Scientist: The target is a bacterial DUF985 domain-containing protein: MTADEVIALLGLVPHPEGGHFRETFRDPTEVAPGRAASTAIYFLLAKGERSHWHRVDAAEVWHWHGGAPLRLSVAADRATPETVTLGQNLAAGERPQAVVPAHAWQAAESLGDWTLVGCTVAPGFSFETFELAPPDFAP

The starting design is a 69-residue minibinder: MSEEKKKKFEELIKELSEARKKYLKESSKAYGKRIVKNMKLLEEAIRDEDQPEIYIEMAKFYIKLVRSQ

Predicted complex (target, then binder):
Amino acid sequence: MTADEVIALLGLVPHPEGGHFRETFRDPTEVAPGRAASTAIYFLLAKGERSHWHRVDAAEVWHWHGGAPLRLSVAADRATPETVTLGQNLAAGERPQAVVPAHAWQAAESLGDWTLVGCTVAPGFSFETFELAPPDFAP
Amino acid sequence: MSEEKKKKFEELIKELSEARKKYLKESSKAYGKRIVKNMKLLEEAIRDEDQPEIYIEMAKFYIKLVRSQ
């Protein structure tokens, strides 16, 4: 399957950070007024796309689902980024999930034609507390 | 959908379109072109009142983003 076929099949739309997403779950339980206990999305990055540096006010877990491996970069307070390769080849050092701590900068790119992940955020994701870095930002 | 809710959607769509058109005049880089394209697609997607809340939040985010640049 191509990236465009996956996007069409799953009903994905462009995300402000780059790539395409769809929110698949918003917990009806709230931890505060207007703040869901958790959310989940599908997220797809195609070749040549980046998830640009961004941060959220909650921990986020990336779950590899298919396609190529994905390089996830994490930086606290503009520190030197650390990377993990998301994927299923455990012997090659790939891991199928990783946690980004609340308030840490994160960025990502696929290492092939496309990567599909799930992203879970708890407390639930809100664009009100989502921060997208300027285009020339580098930690 | 109430008439008040419908009016709020129409105002949001108009504001999103105005912010996009102004930012388009000011941006010539690949990053800015992606943002403008995504805003236009979102504008088309939220024309009906049965859109997920997350798309409304995303529209407000884009408006704030391009005005801060």

Where do they meet?

Colleague: Binder helices 2 and 3 cover a largely nonpolar patch, including target V13, P14 and F21 on strands and P16, F127, F130 and L132 in loops. All structures and binding outcomes here are predictions, with no experiment behind them. Each mutant is compared with the working design, the best one so far.

Scientist: What do E57Y and F61I do in helix 3?

Colleague: Predicted binding is far weaker. Binder E57 normally hydrogen-bonds to target S126 and the F127 backbone, while binder F61 nestles among target P16, F127, F130 and L132. The mutant has no reliable pose, and losing either the carboxylate or the ring could be responsible.

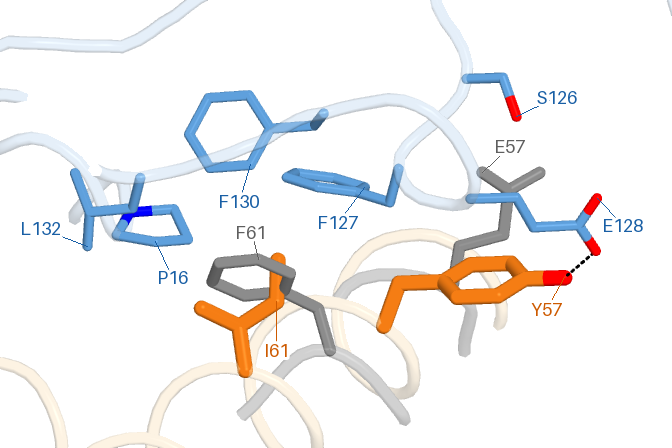
F61I and E57Y, with old side chains gray, new ones orange, and target residues including P16, S126, F127 and F130 blue. Here and below, any dashes link polar atoms that lie close in one sampled model; some don't hold up in repeat predictions, and the text doesn't count them.

Scientist: How about R34K, N38V and Y62R?

Colleague: That mutant ranks far lower. Originally, binder R34 hydrogen-bonds to the target P16 backbone, and binder N38 and Y62 lie against target P14 and P16, respectively. No dependable pose emerges, so I can only suspect that the fit around these prolines suffers.

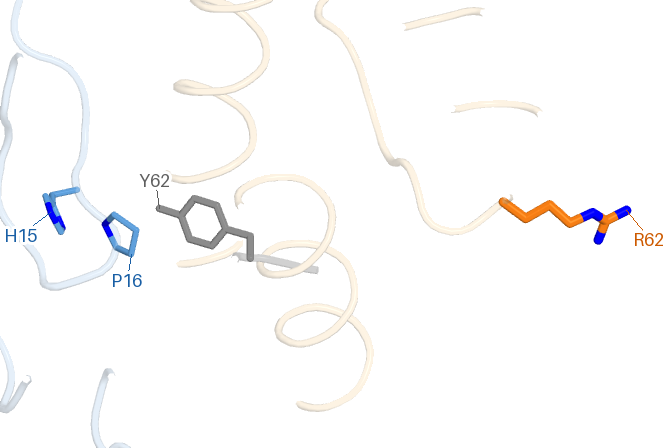
Y62R, overlaid on the earlier pose, beside target H15 and P16.

Scientist: And R34M with E57Y?

Colleague: The pair is expected to hurt badly. Methionine cannot donate arginine's hydrogen bond to target P16, and tyrosine removes the carboxylate beside target S126 and F127. Both helices may lose a polar anchor, though the new placement is too uncertain to tell.

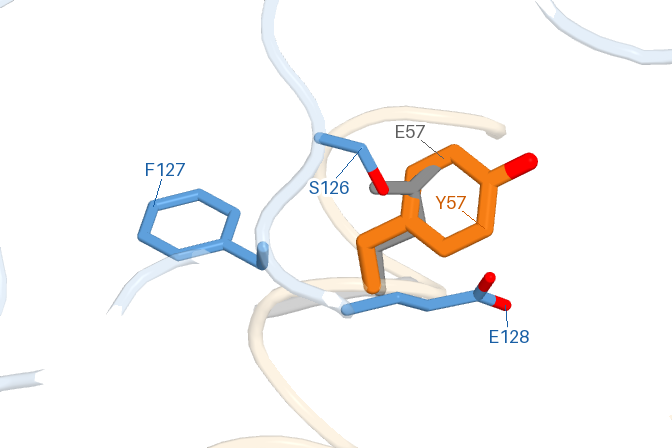
E57Y beside target S126, F127 and E128.

Scientist: What if R34M comes with Y62V and L65M?

Colleague: It underperforms greatly in silico. Binder M34 rests on target P14 and P16 without the hydrogen bond. In helix 3, V62 still meets target P16, and M65 grazes target L132 as leucine does. Binder K37 and L41 gain packing on target P14 and V13, which apparently cannot compensate for the lost bond or aromatic ring.

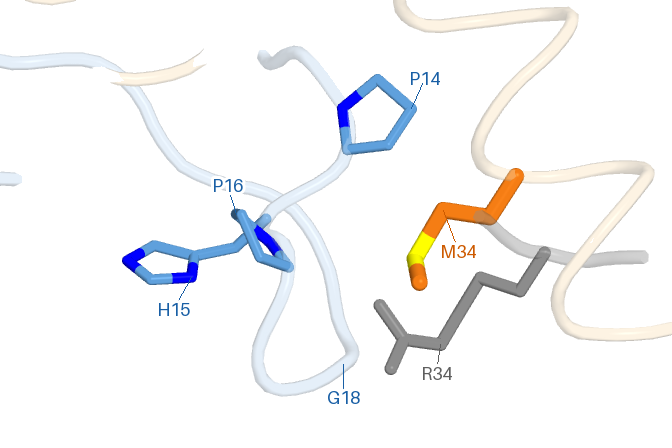
R34M near target P14, P16 and G18, with the old binder overlaid on the new pose.

Scientist: What happens with N38Y and I54Q?

Colleague: Predicted binding is much weaker. Binder Y38 loses asparagine's contact with target P14. Binder Q54 keeps target E23 but lets go of F125 and F127, rings that probably suit a polar amide poorly. Helix 1 picks up target V13 and P14, but the hydrogen bonds to the target backbone disappear, and binder E57 sits near the like-charged target E128.

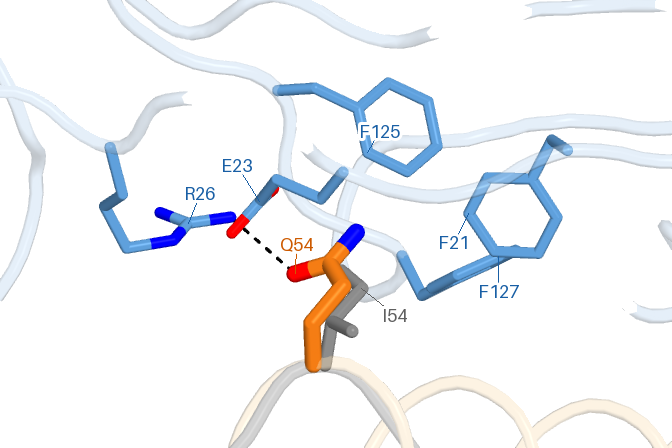
I54Q with target F21, E23, F125 and F127.

Scientist: How do R34F and E57V fare?

Colleague: They rank far lower, with no trustworthy pose. Neither new side chain can form the original hydrogen bonds to target P16, S126 or F127. Even this greasy site may need polar partners for its exposed backbone.

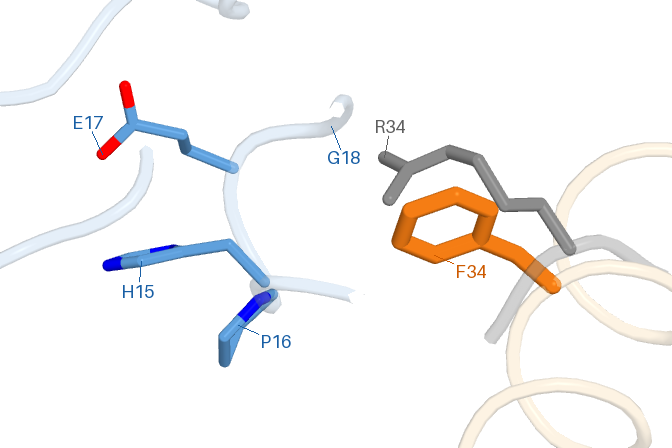
R34F, overlaid on the earlier pose, near target H15, P16, E17 and G18.

Scientist: And E57S with M58W?

Colleague: Modelled binding is far weaker. Binder M58 ordinarily fits among target P16, F21 and F127, where rigid tryptophan may be too bulky. Serine also gives up glutamate's charge and reach. Without a credible pose, either explanation remains possible.

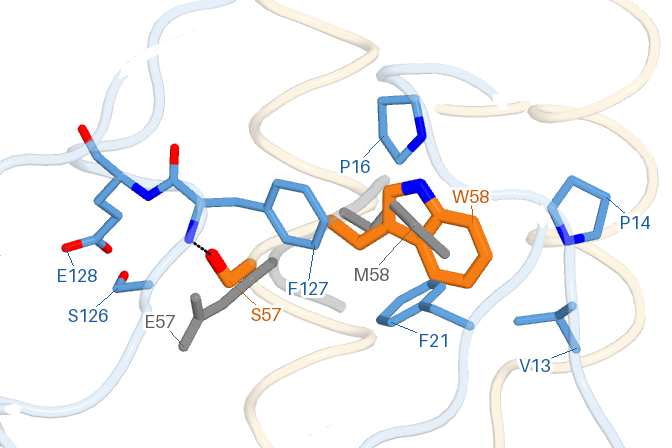
M58W and E57S with target P16, F21, S126 and F127.

Scientist: What about S28N in a binder loop and A45S in helix 2?

Colleague: This mutant ranks higher and becomes the working design. Neither position holds a steady contact with the target before or after, so the contacts don't explain the gain.

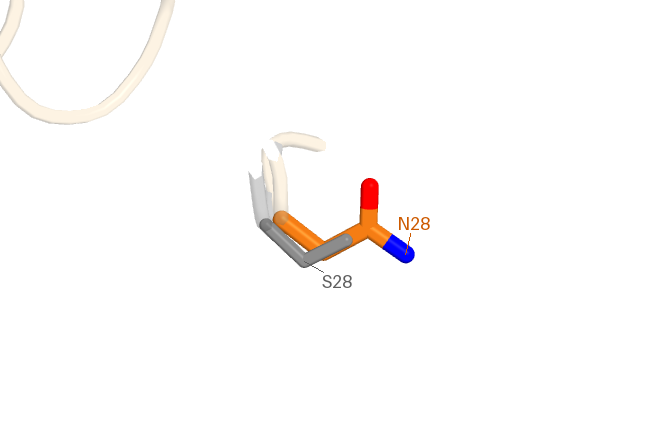
S28N, with no target residue near enough to draw.

Scientist: What comes of V36K and E57D?

Colleague: Predicted binding is stronger, and both carry forward. Binder position 36 stays off the target. Binder D57 still lies against target F127 but loses glutamate's hydrogen bonds, so those bonds appear dispensable. Binder Y31 also gains contact with target L132. The shorter acid may fit better, but its effect cannot be separated from that of V36K.

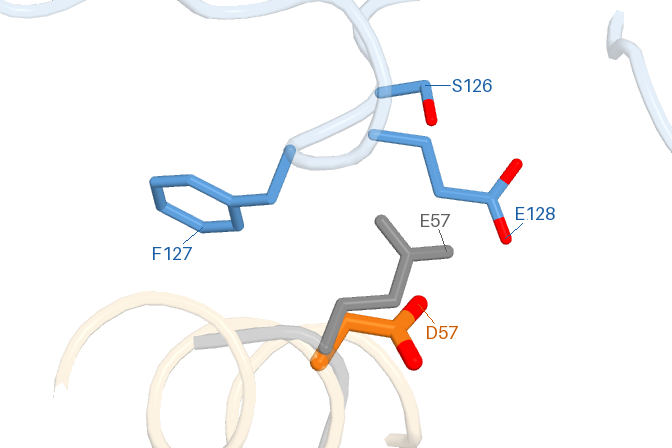
E57D beside target S126, F127 and E128.

Scientist: How about R34K, D57Q and Y62D?

Colleague: Together they are expected to hurt severely, and the pose is unresolved. In the working design, R34 bonds to the target P16 backbone and leans on target G18, which lysine may not reproduce. The other mutations remove the acid beside target F127 and replace a ring on target P16 with a charge.

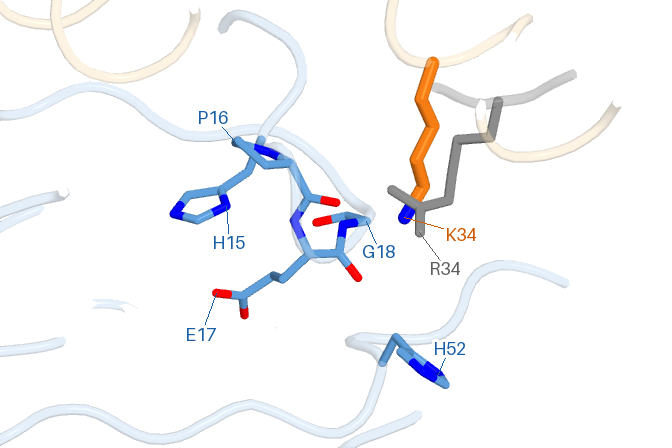
R34K, overlaid on the earlier pose, with target P16, G18 and H52.

Scientist: And R34E, L41V and D57E?

Colleague: That combination ranks lower. Binder E34 hydrogen-bonds to target H52 instead of P16, whose backbone carbonyl needs a donor. Binder V41 sits more firmly on target P14, and binder E57 regains the bond to the target F127 backbone. These gains may be outweighed by losing arginine's contacts, or binder Y31's contact with target L132.

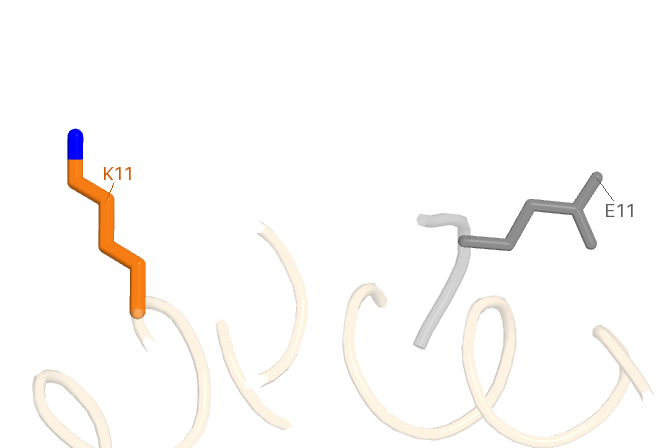
E11K, with the old binder overlaid on the new pose and no target residue near enough to draw.

Scientist: I need to put these in order, because E11K with A30E comes before that triple mutant. How does the pair fare?

Colleague: It underperforms badly in silico. Neither binder position contacts the target steadily before or after, yet the pose shifts. Binder E10 and K14 reach target V13 and P14, while binder Y31 loses its packing and R34 its hydrogen bond. Altered surface charge might favor another orientation.

Scientist: So neither that pair nor R34E, L41V and D57E is kept?

Colleague: Both mutants rank below the same working design, which retains R34 and D57.

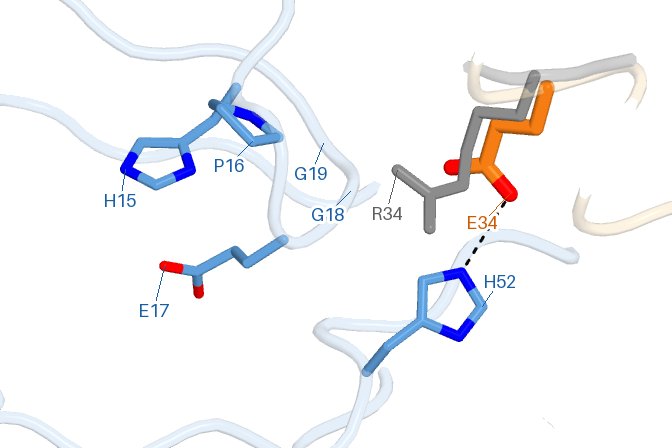
R34E with target P16, G18 and H52.

Scientist: What do N38M and M58W do?

Colleague: Predicted binding is much weaker. Binder N38 normally touches target P14, and binder M58 lies among target P16, F21 and F127. The mutant cannot be placed reliably. That echoes the earlier M58W mutant and suggests crowding, although tryptophan never appears alone.

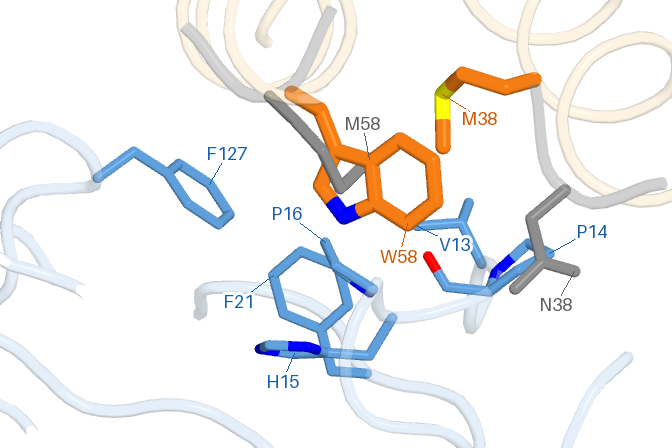
M58W and N38M with target P14, P16, F21 and F127.

Scientist: And N38V with L41I, both in helix 2?

Colleague: They rank far lower. Beforehand, binder N38 rests on target P14 and binder L41 just brushes it; afterwards there is no convincing pose. Both replacements branch at the beta carbon, which might strain the helix or its fit against the strand.

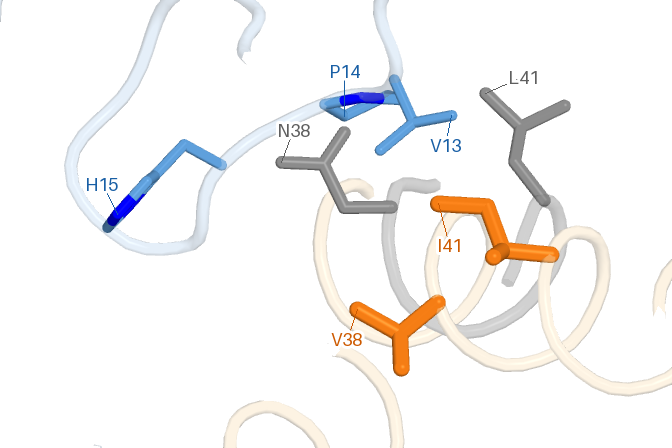
N38V and L41I, overlaid on the earlier pose, beside target V13, P14 and H15.

Scientist: How do Y31F, L41F and Y62W fare?

Colleague: They underperform in silico. Binder F31 keeps target L132 and P135 and adds H52 and P134. Binder F41 covers target V13 and P14, and binder W62 stays on target P16. Binder K37 even forms a salt bridge with target E49, although binder I54 loses target F125. With so much contact gained, the drop has no clear explanation.

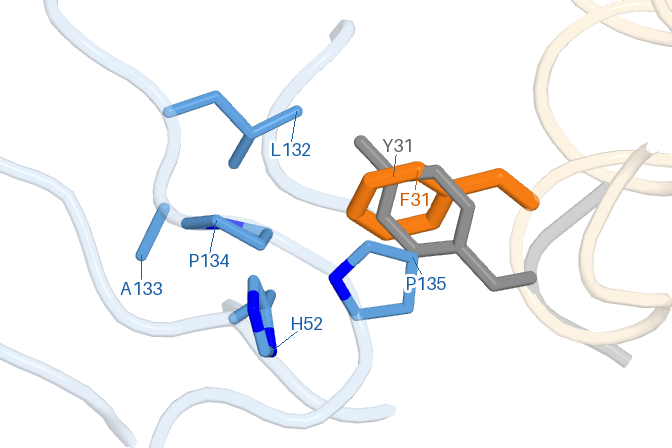
Y31F with target H52, L132, P134 and P135.

Scientist: What about Y55F and M58V?

Colleague: Computed binding is far weaker. Binder F55 still meets target V13, and binder V58 keeps target P16, F21 and F127. Their neighbors change, however: binder I54 and D57 both leave target F127, and I54 trades target F125 for F21. Perhaps the shorter valine makes helix 3 settle differently, though the missing tyrosine hydroxyl could also matter.

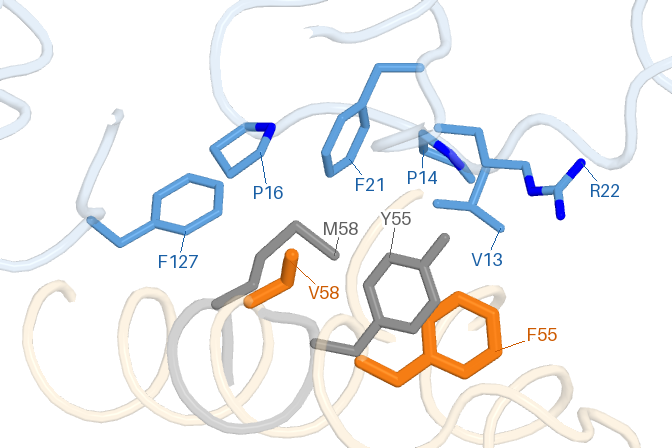
M58V and Y55F with target V13, P16, F21 and F127.

Scientist: What happens with I54Y and D57Y?

Colleague: They are expected to hurt greatly. Both original residues lie against target F127, and binder I54 also meets target E23 and F125. The mutant finds no reliable pose, possibly because large rings a helical turn apart overfill that space.

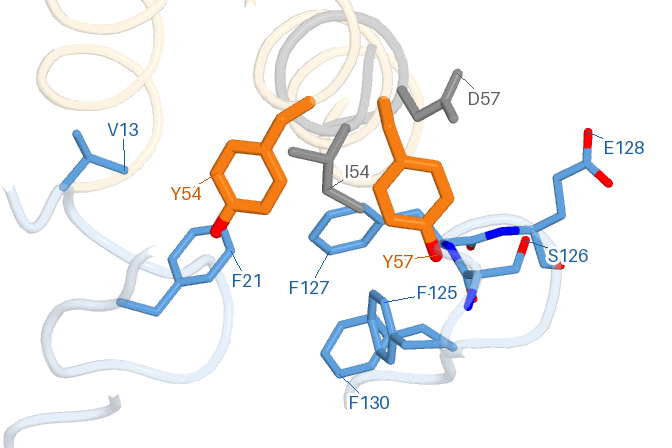
I54Y and D57Y, overlaid on the earlier pose, near target F21, F125 and F127.

Scientist: And E26K, N38T and I54L?

Colleague: The mutant ranks much lower. Binder position 26 loses a glancing touch on target P135, position 38 leaves target P14, and binder R34 comes off target G18. Binder L54 keeps target E23 and F127 but swaps F125 for F21. Since leucine is still hydrophobic, the cost may lie in its shape or in the losses elsewhere.

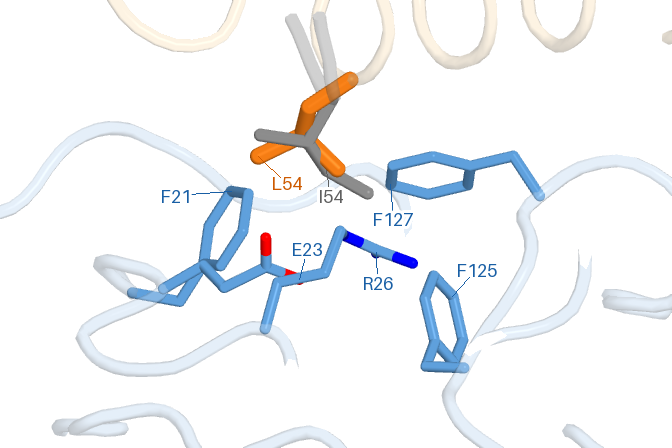
I54L with target F21, E23, F125 and F127.

Scientist: What do F9I, Y31M and K37A do?

Colleague: They outperform the working design in silico and are kept. Binder A37 settles on target P14, where lysine has no steady contact. Binder M31 gives up target L132 and P135 and only skims P16, while binder position 9 stays off the interface. Binder R34 and L41 gain target P14 and V13, respectively, whereas R34 loses target G18, binder N38 loses target P14, and binder I54 loses target F125. Small alanine may let helix 2 sit closer to the strand, but no mutation is isolated.

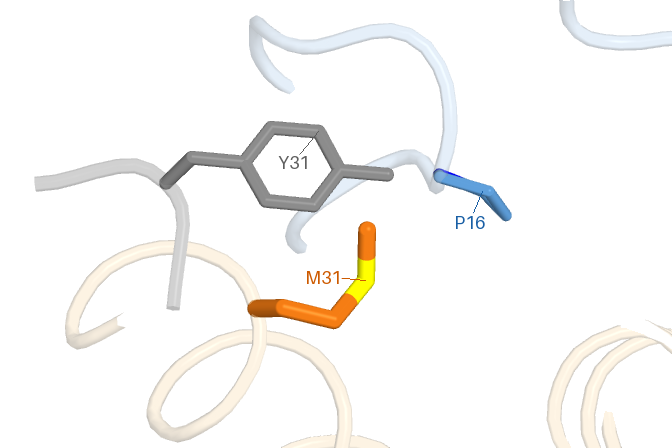
Y31M near target P16, with the old binder overlaid on the new pose.

Scientist: Which design is best overall?

Colleague: That one, carrying F9I, S28N, Y31M, V36K, K37A, A45S and E57D. It ranks far higher than the start and has a confidently predicted interface: MSEEKKKKIEELIKELSEARKKYLKESNKAMGKRIKANMKLLEESIRDEDQPEIYIDMAKFYIKLVRSQ

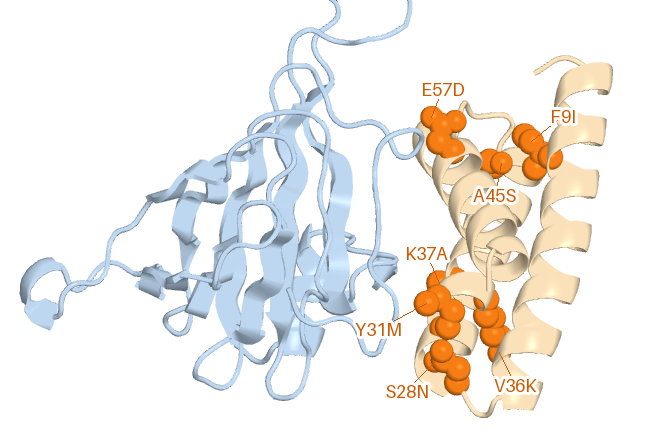
The whole final complex, with the target pale blue, the binder pale orange, and side chains that differ from the start as orange spheres.

Scientist: So what does this target want from a binder?

Colleague: The predictions favor a hydrophobic face on helix 3. Flexible binder M58 fits among target P16, F21 and F127, and aromatic binder F61 spans target P16, F127, F130 and L132. Around them, isoleucine at binder position 54 meets target F21, E23 and F127, tyrosines at 55 and 62 cover target V13 and P16, and a short acid at 57 lies against target F127.

On helix 2, they favor arginine at 34 to bond with the target P16 backbone, small alanine at 37 against target P14, and leucine at 41 against target V13. Every mutant replacing binder N38 ranks far lower, although its contact is absent from the final model.

They disfavor tryptophan or valine at binder position 58, removing the acid at 57, and replacing binder R34, I54 or Y62. Because the mutations come in groups, these preferences are inferences. Extra contacts alone don't ensure stronger predicted binding, and charge changes away from the interface deserve caution too.